# Tuning a nanobody against a MarR-family regulator

The surface this nanobody covers is made of a long helical face, the end of another helix and the loop that follows it, with both hydrophobic and charged side chains on display. It belongs to a MarR-family transcriptional regulator from Alphaproteobacteria.

Target sequence: MDNDKNNQPSKLNDPTLFTFFNEIGIIDQLARTAFERVLPKGLTVPQFSVLNHFVRLGGPRTPAQLANSFQVSRATMTNTLKRLDDAGFIVAERDPNDGRSKKIDITQSGRDIREVAVGSLMPLLAEMSTRFDLSAIATLIPTLQAVRIELDNSRELAGEVAARQKDQ

Starting nanobody (VHH): QVQLVESGGGLVQAGGSLRLSCAASGYTDGIFWIGWYRQAPGKERELVAGIQSEFGLTYYADSVKGRFTISRDNAKNTVYLQMNSLKPEDTAVYYCAAYLEDDLGKAYWGQGTQVTVSS

The predicted pose of the binder on its target:
């Protein structure tokens, strides 16, 4: 039972950050699974989120703008948009200011299926709200947002660490 | 071909009740969702209530919560909308619409049934 108080232990043994990210990943997977069981078959959470974005905030948008809004790679957003386009839920038109890029907007079919998706999700969320401590969850939101902001600001962290090691 | 037939509309006094039926036929895959929609003159069509078929989860617009109840009789492939405490504002053509599990891009609509609530 020896503690070396004169030689502070490495923070590498502190499980807090690893546990935090692991819990977030597990919660995200569980929530996705639960939502996609009640969503229209073949409509994923990312697809619903894009449709919901257009209904709430309007369009048109470019794929780059959408990728930035959702904090995903452009490749990931392009795949999501292709699935929505194949289903007829969005339309892509040439950007009149840039013939190489496209402007994406929601179709009426997309608005209609988003309404179905909301109708399917809302009862599930209402049931969940009776089982969760919403006051406790609300107190977590600022902390989660702060971590998100820091991760977004540190996208090049691995390269920064590597560069610092070489300067040693 | 998929057919949805509404029935049960009519004229009723405020505070009264009506029960709408939507009978579905002609499909080869399961129905994922059946919703009741309404459209009053000069207004956009709005979702009133819906039922998700796998779990039977139900949705209600705020304007009808506590007054309307959607239910499904799986043996008859029929969805009901029980409308209680009717108000003149509920006057509209009521449509049912269904989405099939195999084609999310296409809704199948009934022809509609008129509900008129007099004061």
């Amino acid at each position: 039972m020896d503690n070396d108080k004169n030689n502070q232990p490495s923070k590498l043994n502190d499980p807090t950050l690893f546990t935090f990210f692991n819990e977030i990943g597990i919660i995200d997977q569980l929530a996705r699974t639960a939502f996609e069981r009640v969503l229209p078959k073949g409509l994923t959470v990312p697809q619903f989120s894009v449709l919901n974005h257009f209904v709430r905030l309007g369009g048109p948008r470019t794929p780059a703008q959408l990728a930035n809004s959702f904090q995903v790679s452009r490749a990931t957003m392009t795949n999501t948009l292709k699935r929505l386009d194949d289903a007829g839920f969005i339309v892509a038109e040439r950007d009149p200011n840039d013939g190489r890029s496209k402007k994406i907007d929601i179709t009426q079919s997309g608005r209609d299926i988003r309404e179905v998706a909301v109708g399917s999700l809302m009862p599930l969320l209402a049931e969940m709200s009776t089982r969760f401590d919403l006051s406790a969850i609300a107190t977590l939101i600022p902390t989660l947002q702060a971590v998100r902001i820091e991760l977004d600001n540190s996208r090049e962290l691995a390269g920064e660490v590597a560069a610092r090691q070489k300067d040693q | 071909q998929v057919q949805l037939v509404e029935s049960g509309g009519g004229l009723v006094q405020a505070g009264g009740s009506l029960r709408l039926s939507c009978a579905a036929s002609g499909y080869t895959d399961g129905i994922f969702w059946i919703g009741w929609y309404r459209q009053a003159p000069g207004k956009e069509r709005e979702l009133v209530a819906g039922i998700q078929s796998e779990f039977g989860l139900t949705y209600y617009a705020d304007s009808v919560k506590g007054r309307f109840t959607i239910s499904r009789d799986n043996a008859k492939n029929t969805v009901y909308l029980q409308m209680n405490s009717l108000k003149p504002e509920d006057t509209a053509v009521y449509y049912c619409a269904a989405y099939l599990e195999d084609d999310l891009g296409k809704a199948y609509w009934g022809q509609g049934t008129q509900v008129t609530v007099s004061s």

All structures and binding outcomes here are computational estimates, and none has been measured. Numbering runs sequentially along each chain and follows no antibody scheme. Each candidate is built on, and compared with, the working design, meaning the best so far.

## 1. Q52N + L57Y

In the binder's CDR2, Gln52 grazes the target's Val38 and Ser120, while Leu57 rests on Val38 and Pro123. Shortening the first and enlarging the second is predicted to be very harmful. No reliable pose emerges, so neither edit can be singled out.

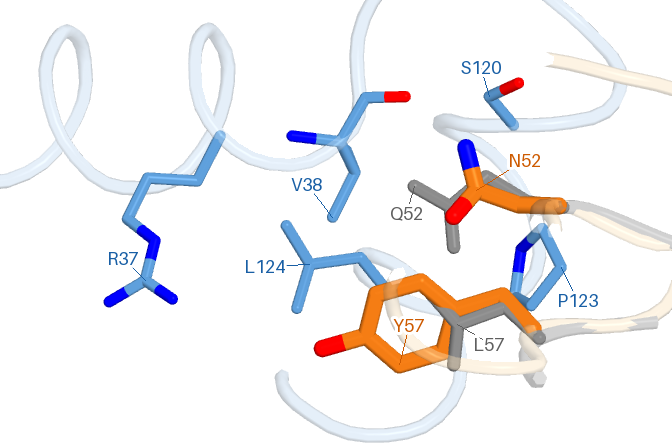
Q52N + L57Y laid onto the earlier pose near Val38, Ser120 and Pro123, with old side chains gray, new ones orange and target residues blue. These views use one predicted model apiece and draw its polar contacts as dashes; only those that persist from model to model count as bonds in the text.

## 2. W33F

Trp33 of CDR1 lies against Val116 and Gly119 on the target's long helix. Phenylalanine here is expected to reduce affinity, and the binder can no longer be placed confidently. Glycine leaves the helix surface open, and a broad indole probably covers it better than a single ring.

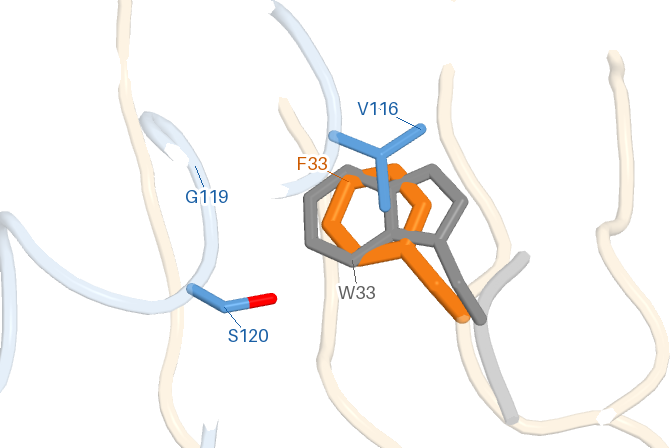
W33F beside the target's Val116, Gly119 and Ser120.

## 3. Q52W + F55E

This candidate enlarges the lightly engaged Gln52 and puts an acid in place of Phe55, which sits on the target's Arg37 and Val38. A steep drop in affinity is expected, and the pose is uncertain. Crowding at 52 or loss of the ring at 55 could each be responsible.

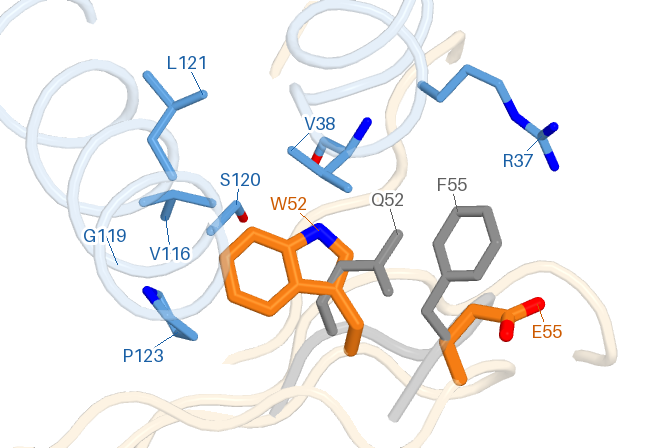
Q52W + F55E laid onto the earlier pose near the target's Arg37, Val38 and Ser120.

## 4. L104V

Leu104 in CDR3 meets the target loop at Pro40, Lys41 and Gly42. Trimming it to valine is predicted to be helpful, and this becomes the working design. Valine keeps Pro40 and Lys41 but trades Gly42 for Phe89, suggesting that a compact hydrophobic group nestles better between these target residues.

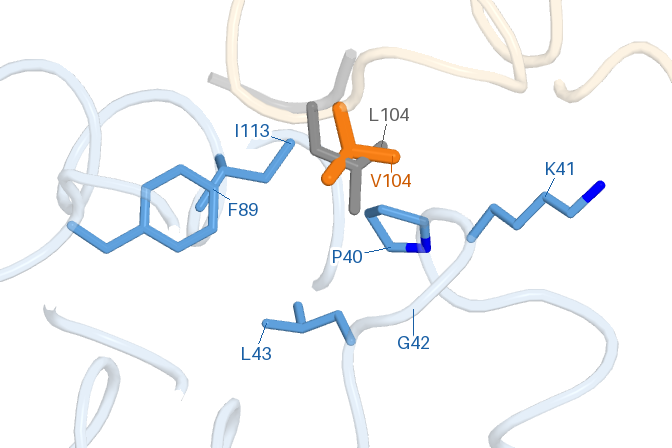
L104V among the target's Pro40, Lys41, Gly42 and Phe89.

## 5. S53L + T58I + E101Q

In CDR2, Ser53 has no consistent partner and Thr58 only brushes the target's Pro123; in CDR3, Glu101 just reaches Lys41. Together the edits are expected to enhance affinity greatly, and all three are carried forward.

Gln101 now lies against Lys41, while Leu53 and Ile58 add no direct packing. The binder's unedited Gln52 gains a hydrogen bond to the Val38 backbone and settles onto Ser120. CDR2 may be seating itself better, but the credit belongs to the set.

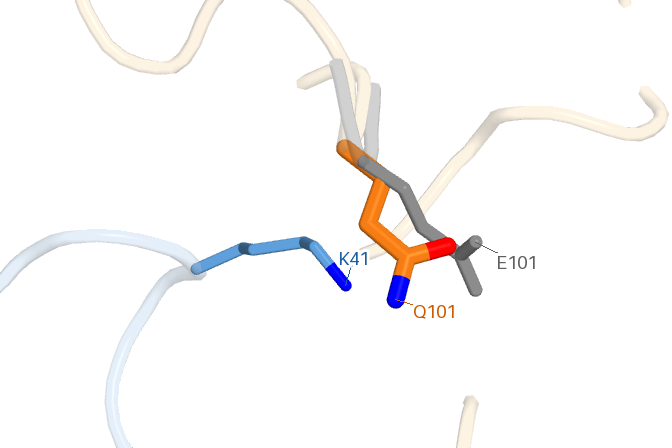
E101Q beside the target's Lys41.

## 6. I58T + V104L

Two positions revert: Ile58, at the fringe of the target's Pro123, and Val104, now on Pro40 and Phe89. The reversal is predicted to be harmful. Leu104 keeps both partners and adds Ile113, and Thr58 remains marginal, but the binder's Gln52 comes off Ser120. The result agrees with the earlier preference for valine, though position 58 may contribute.

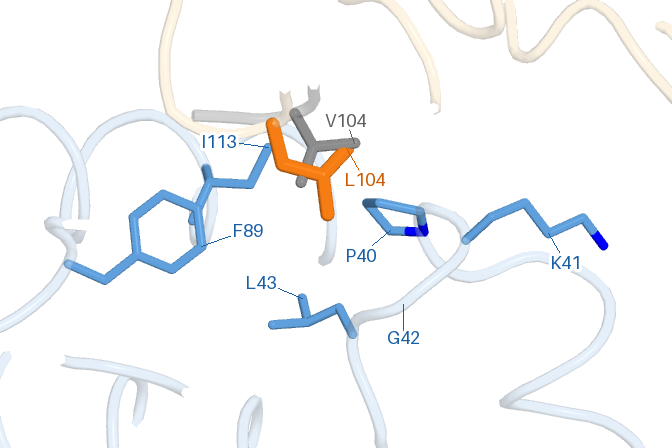
V104L near the target's Pro40, Phe89 and Ile113.

## 7. Q101N + A107I

Gln101 leans on the target's Lys41, whereas Ala107, also in CDR3, touches nothing consistently. Affinity is expected to fall sharply with these edits. The shorter Asn101 hardly reaches Lys41, and Ile107 meets Asp112. The binder also loses Gln52's hydrogen bond and Val104's contact with Phe89, so the disturbance seems to spread across both loops.

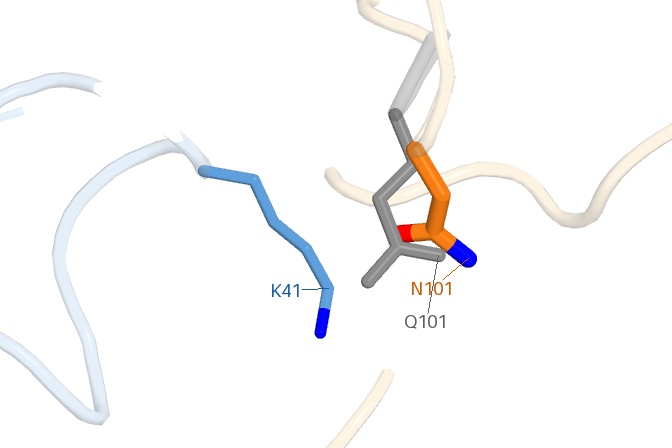
Q101N beside the target's Lys41.

## 8. A107L

The unengaged Ala107 now changes alone, to leucine, which is predicted to be harmful. Like isoleucine, it reaches the target's Asp112, and this time the binder's Val104 leaves Pro40. A greasy side chain is a poor partner for a carboxylate, and its bulk may nudge CDR3 out of place.

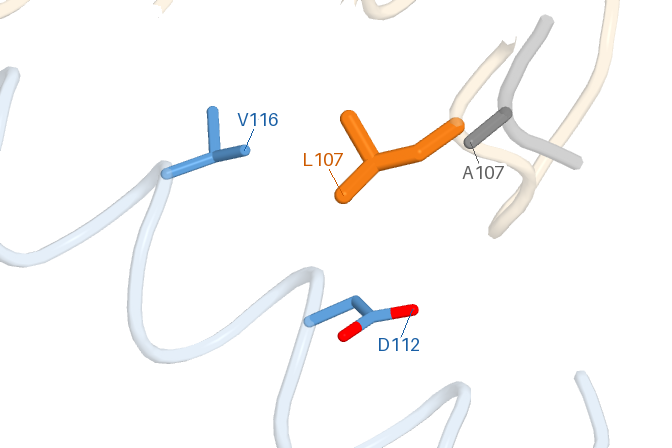
A107L near the target's Asp112 and Val116.

## 9. F32I + F55Y

Phe32 of CDR1 covers the target's Leu39 and Pro40, next to where Phe55 covers Arg37 and Val38. Changing both is expected to reduce affinity severely, and no dependable pose results. Isoleucine lacks a flat face to lay on proline, and tyrosine brings a hydroxyl to accommodate; either could matter.

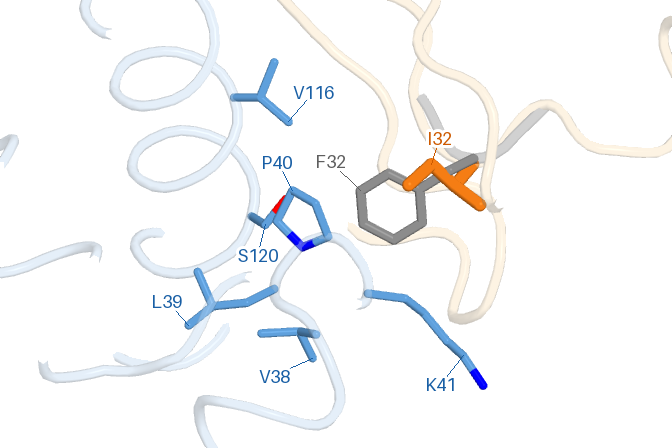
F32I near the target's Leu39 and Pro40.

## 10. F32S + F55Y + L57Q

The same phenylalanines change along with Leu57, the binder's contact with Val38 and Pro123. This combination is predicted to be very harmful, again without a trustworthy pose. Every edit adds polarity over a largely hydrophobic patch, a plausible cause that cannot be divided among them.

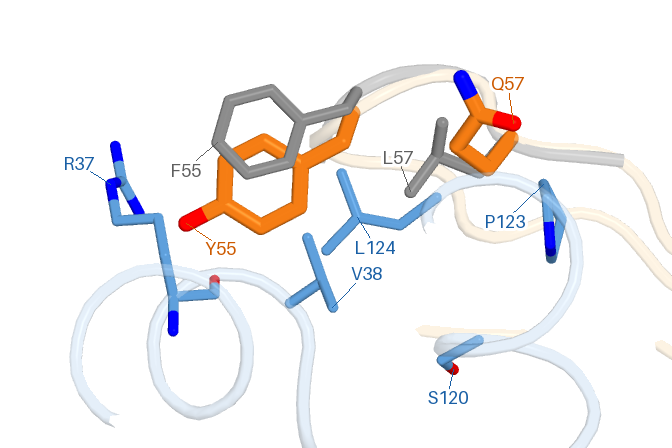
F55Y + L57Q laid onto the earlier pose near the target's Arg37, Val38 and Pro123.

## 11. Y99W + G105A

In CDR3, Tyr99 lies on the target's Ile113 and Val116, and the Gly105 backbone hydrogen-bonds to Ser109. Enlarging both is expected to enhance affinity, and the pair joins the working design.

Trp99 keeps the old partners and extends to Asp112, while Ala105 exchanges the hydrogen bond for packing against Ala87. Broader coverage of the helices may outweigh what is lost, which includes Gln101's contact with the target's Lys41 and Val104's with Phe89.

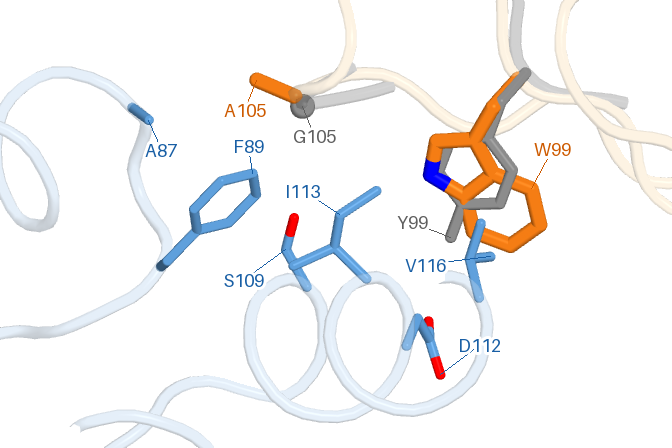
Y99W + G105A near the target's Ala87, Ser109, Asp112, Ile113 and Val116.

## 12. F55K

Phe55, on the target's Arg37 and Val38, is replaced by lysine alone. The edit is predicted to be strongly harmful. Lys55 only skims those residues, and although the binder's Val104 regains Phe89, Gln52 leaves Ser120 and framework Leu47 loses a backbone hydrogen bond to Glu115. Losing the ring probably removes an anchor, and a positive charge beside arginine may compound that.

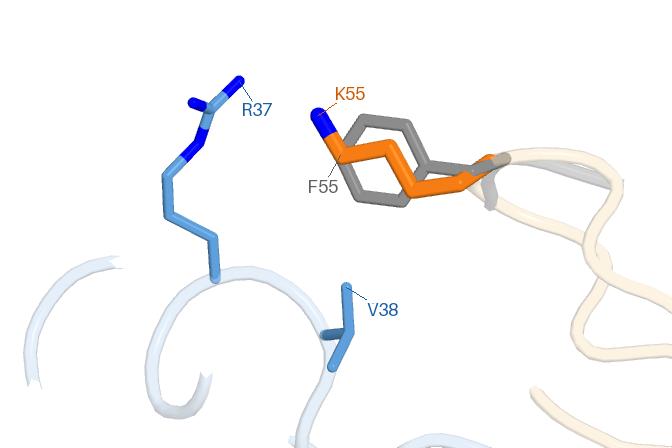
F55K beside the target's Arg37 and Val38.

## 13. L57R + W99L + V104E

Three hydrophobic contacts change: Leu57 on the target's Val38 and Pro123, Trp99 on Asp112, Ile113 and Val116, and Val104 on Pro40 and Lys41. A large loss of affinity is expected.

The binder shifts. Arg57 retains only Pro123, Leu99 only Val116, and Glu104 finds no stable partner. The binder's Leu47 leaves Glu115, and Gln52's hydrogen bond breaks. Too much nonpolar contact has probably gone at once.

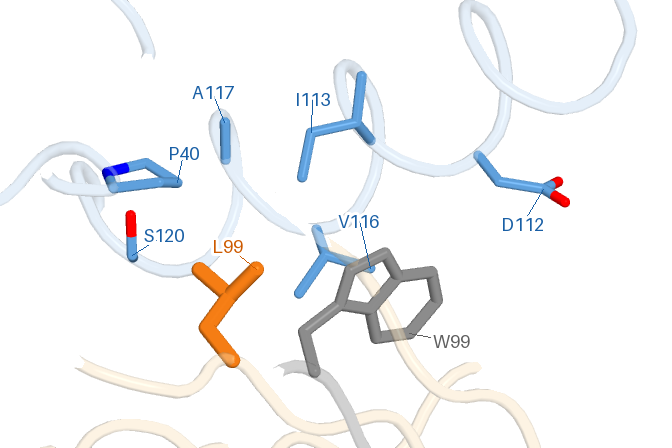
W99L near the target's Asp112, Ile113 and Val116.

## 14. Q52N + D103K + A105G

Gln52 bonds to the target's Val38 backbone and rests on Ser120, Asp103 in CDR3 has no regular partner, and Ala105 touches Ala87. Editing all three is predicted to be harmful.

Asn52 keeps the backbone bond and even forms another with Ser120, while Lys103 stays unengaged. Gly105 makes only glancing contacts, and the binder's Phe32 loses Leu39. The extra hydrogen bond apparently does not repay the lost packing.

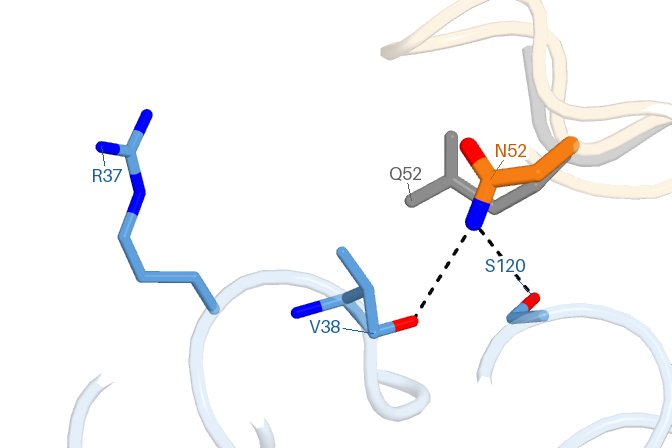
Q52N near the target's Val38 and Ser120.

## 15. F32R + E54S + F55L

Phe32 and Phe55 cover the target from Arg37 to Pro40, and Glu54 of CDR2 forms a salt bridge with Lys41. Replacing them is expected to reduce affinity drastically.

Arg32 scarcely meets Leu39 and Lys41, Ser54 loses the bridge, and Leu55 holds only Val38. The binder moves, giving up Leu47's hydrogen bond and picking up contacts with the target's Asp112, Ser120 and Pro123. These seemingly cannot replace its grip on the loop.

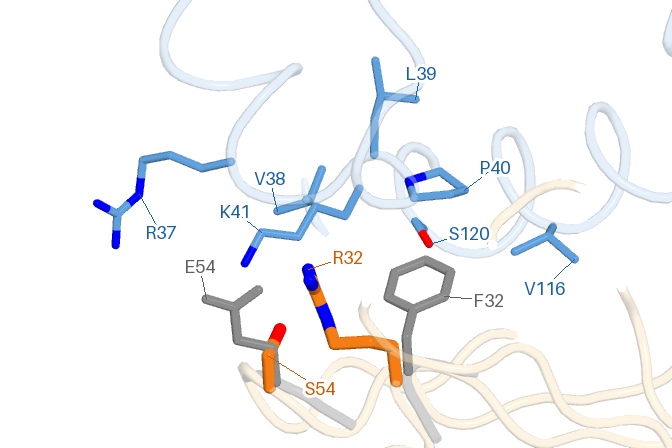
F32R + E54S near the target's Leu39, Pro40 and Lys41.

## 16. W33Y

Trp33, still over the target's Val116 and Gly119, becomes tyrosine. The swap is predicted to be harmful. Tyr33 touches the same residues, but the binder's Gln52 slips off Ser120 and Ala105 off Ala87. As with phenylalanine, a single ring may be too small to seat the binder as well.

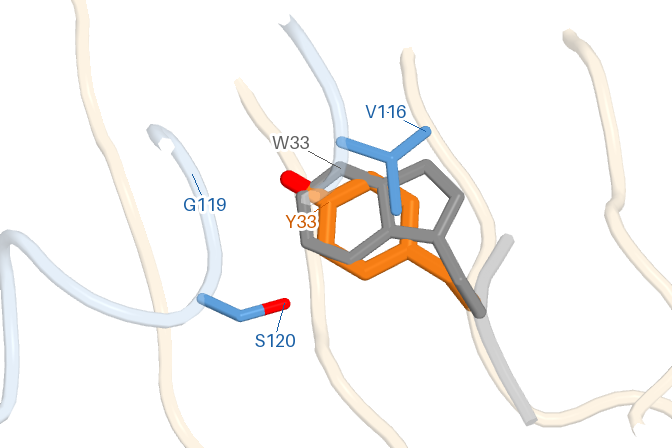
W33Y beside the target's Val116, Gly119 and Ser120.

## What this target wants

The best design is candidate 11, carrying S53L + T58I + Y99W + E101Q + L104V + G105A. It is predicted to bind far better than the start, with moderate confidence in the modelled interface.

Final nanobody: QVQLVESGGGLVQAGGSLRLSCAASGYTDGIFWIGWYRQAPGKERELVAGIQLEFGLIYYADSVKGRFTISRDNAKNTVYLQMNSLKPEDTAVYYCAAWLQDDVAKAYWGQGTQVTVSS

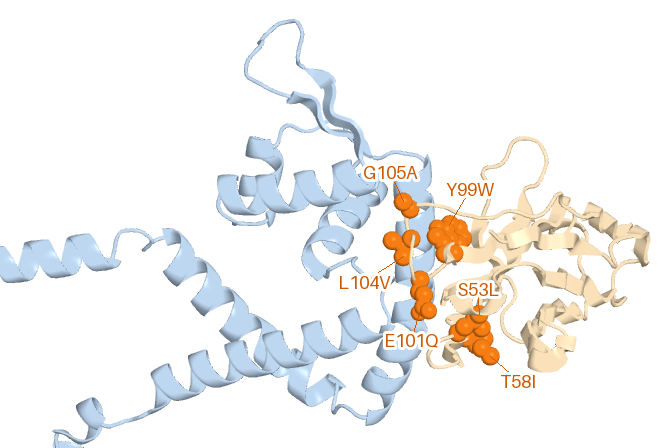
The final complex, with the target pale blue, the binder pale orange and side chains that differ from the start as orange spheres.

The predictions favor broad aromatics on the target's long helix: Trp33 over Val116 and Gly119, and Trp99 over Asp112, Ile113 and Val116. Along the target's Arg37 to Lys41, they favor the binder's Phe55, Phe32 and a compact Val104, with Leu57 spanning Val38 and Pro123. Single edits support the choices at 33, 55 and 104; the others rest on combinations, as do Leu53, Ile58, Gln101 and Ala105.

Polar contacts complete the model. The binder's Gln52 bonds to the Val38 backbone, Glu54 pairs with Lys41, and framework Arg45 and Leu47 engage Asp112 and Glu115 respectively. Binder Tyr59, never varied, covers Gly119 and Met122.

The predictions argue against smaller rings at binder position 33, bulky hydrophobes at 107, and charged or polar replacements for the hydrophobic anchors, even where an oppositely charged target residue lies nearby.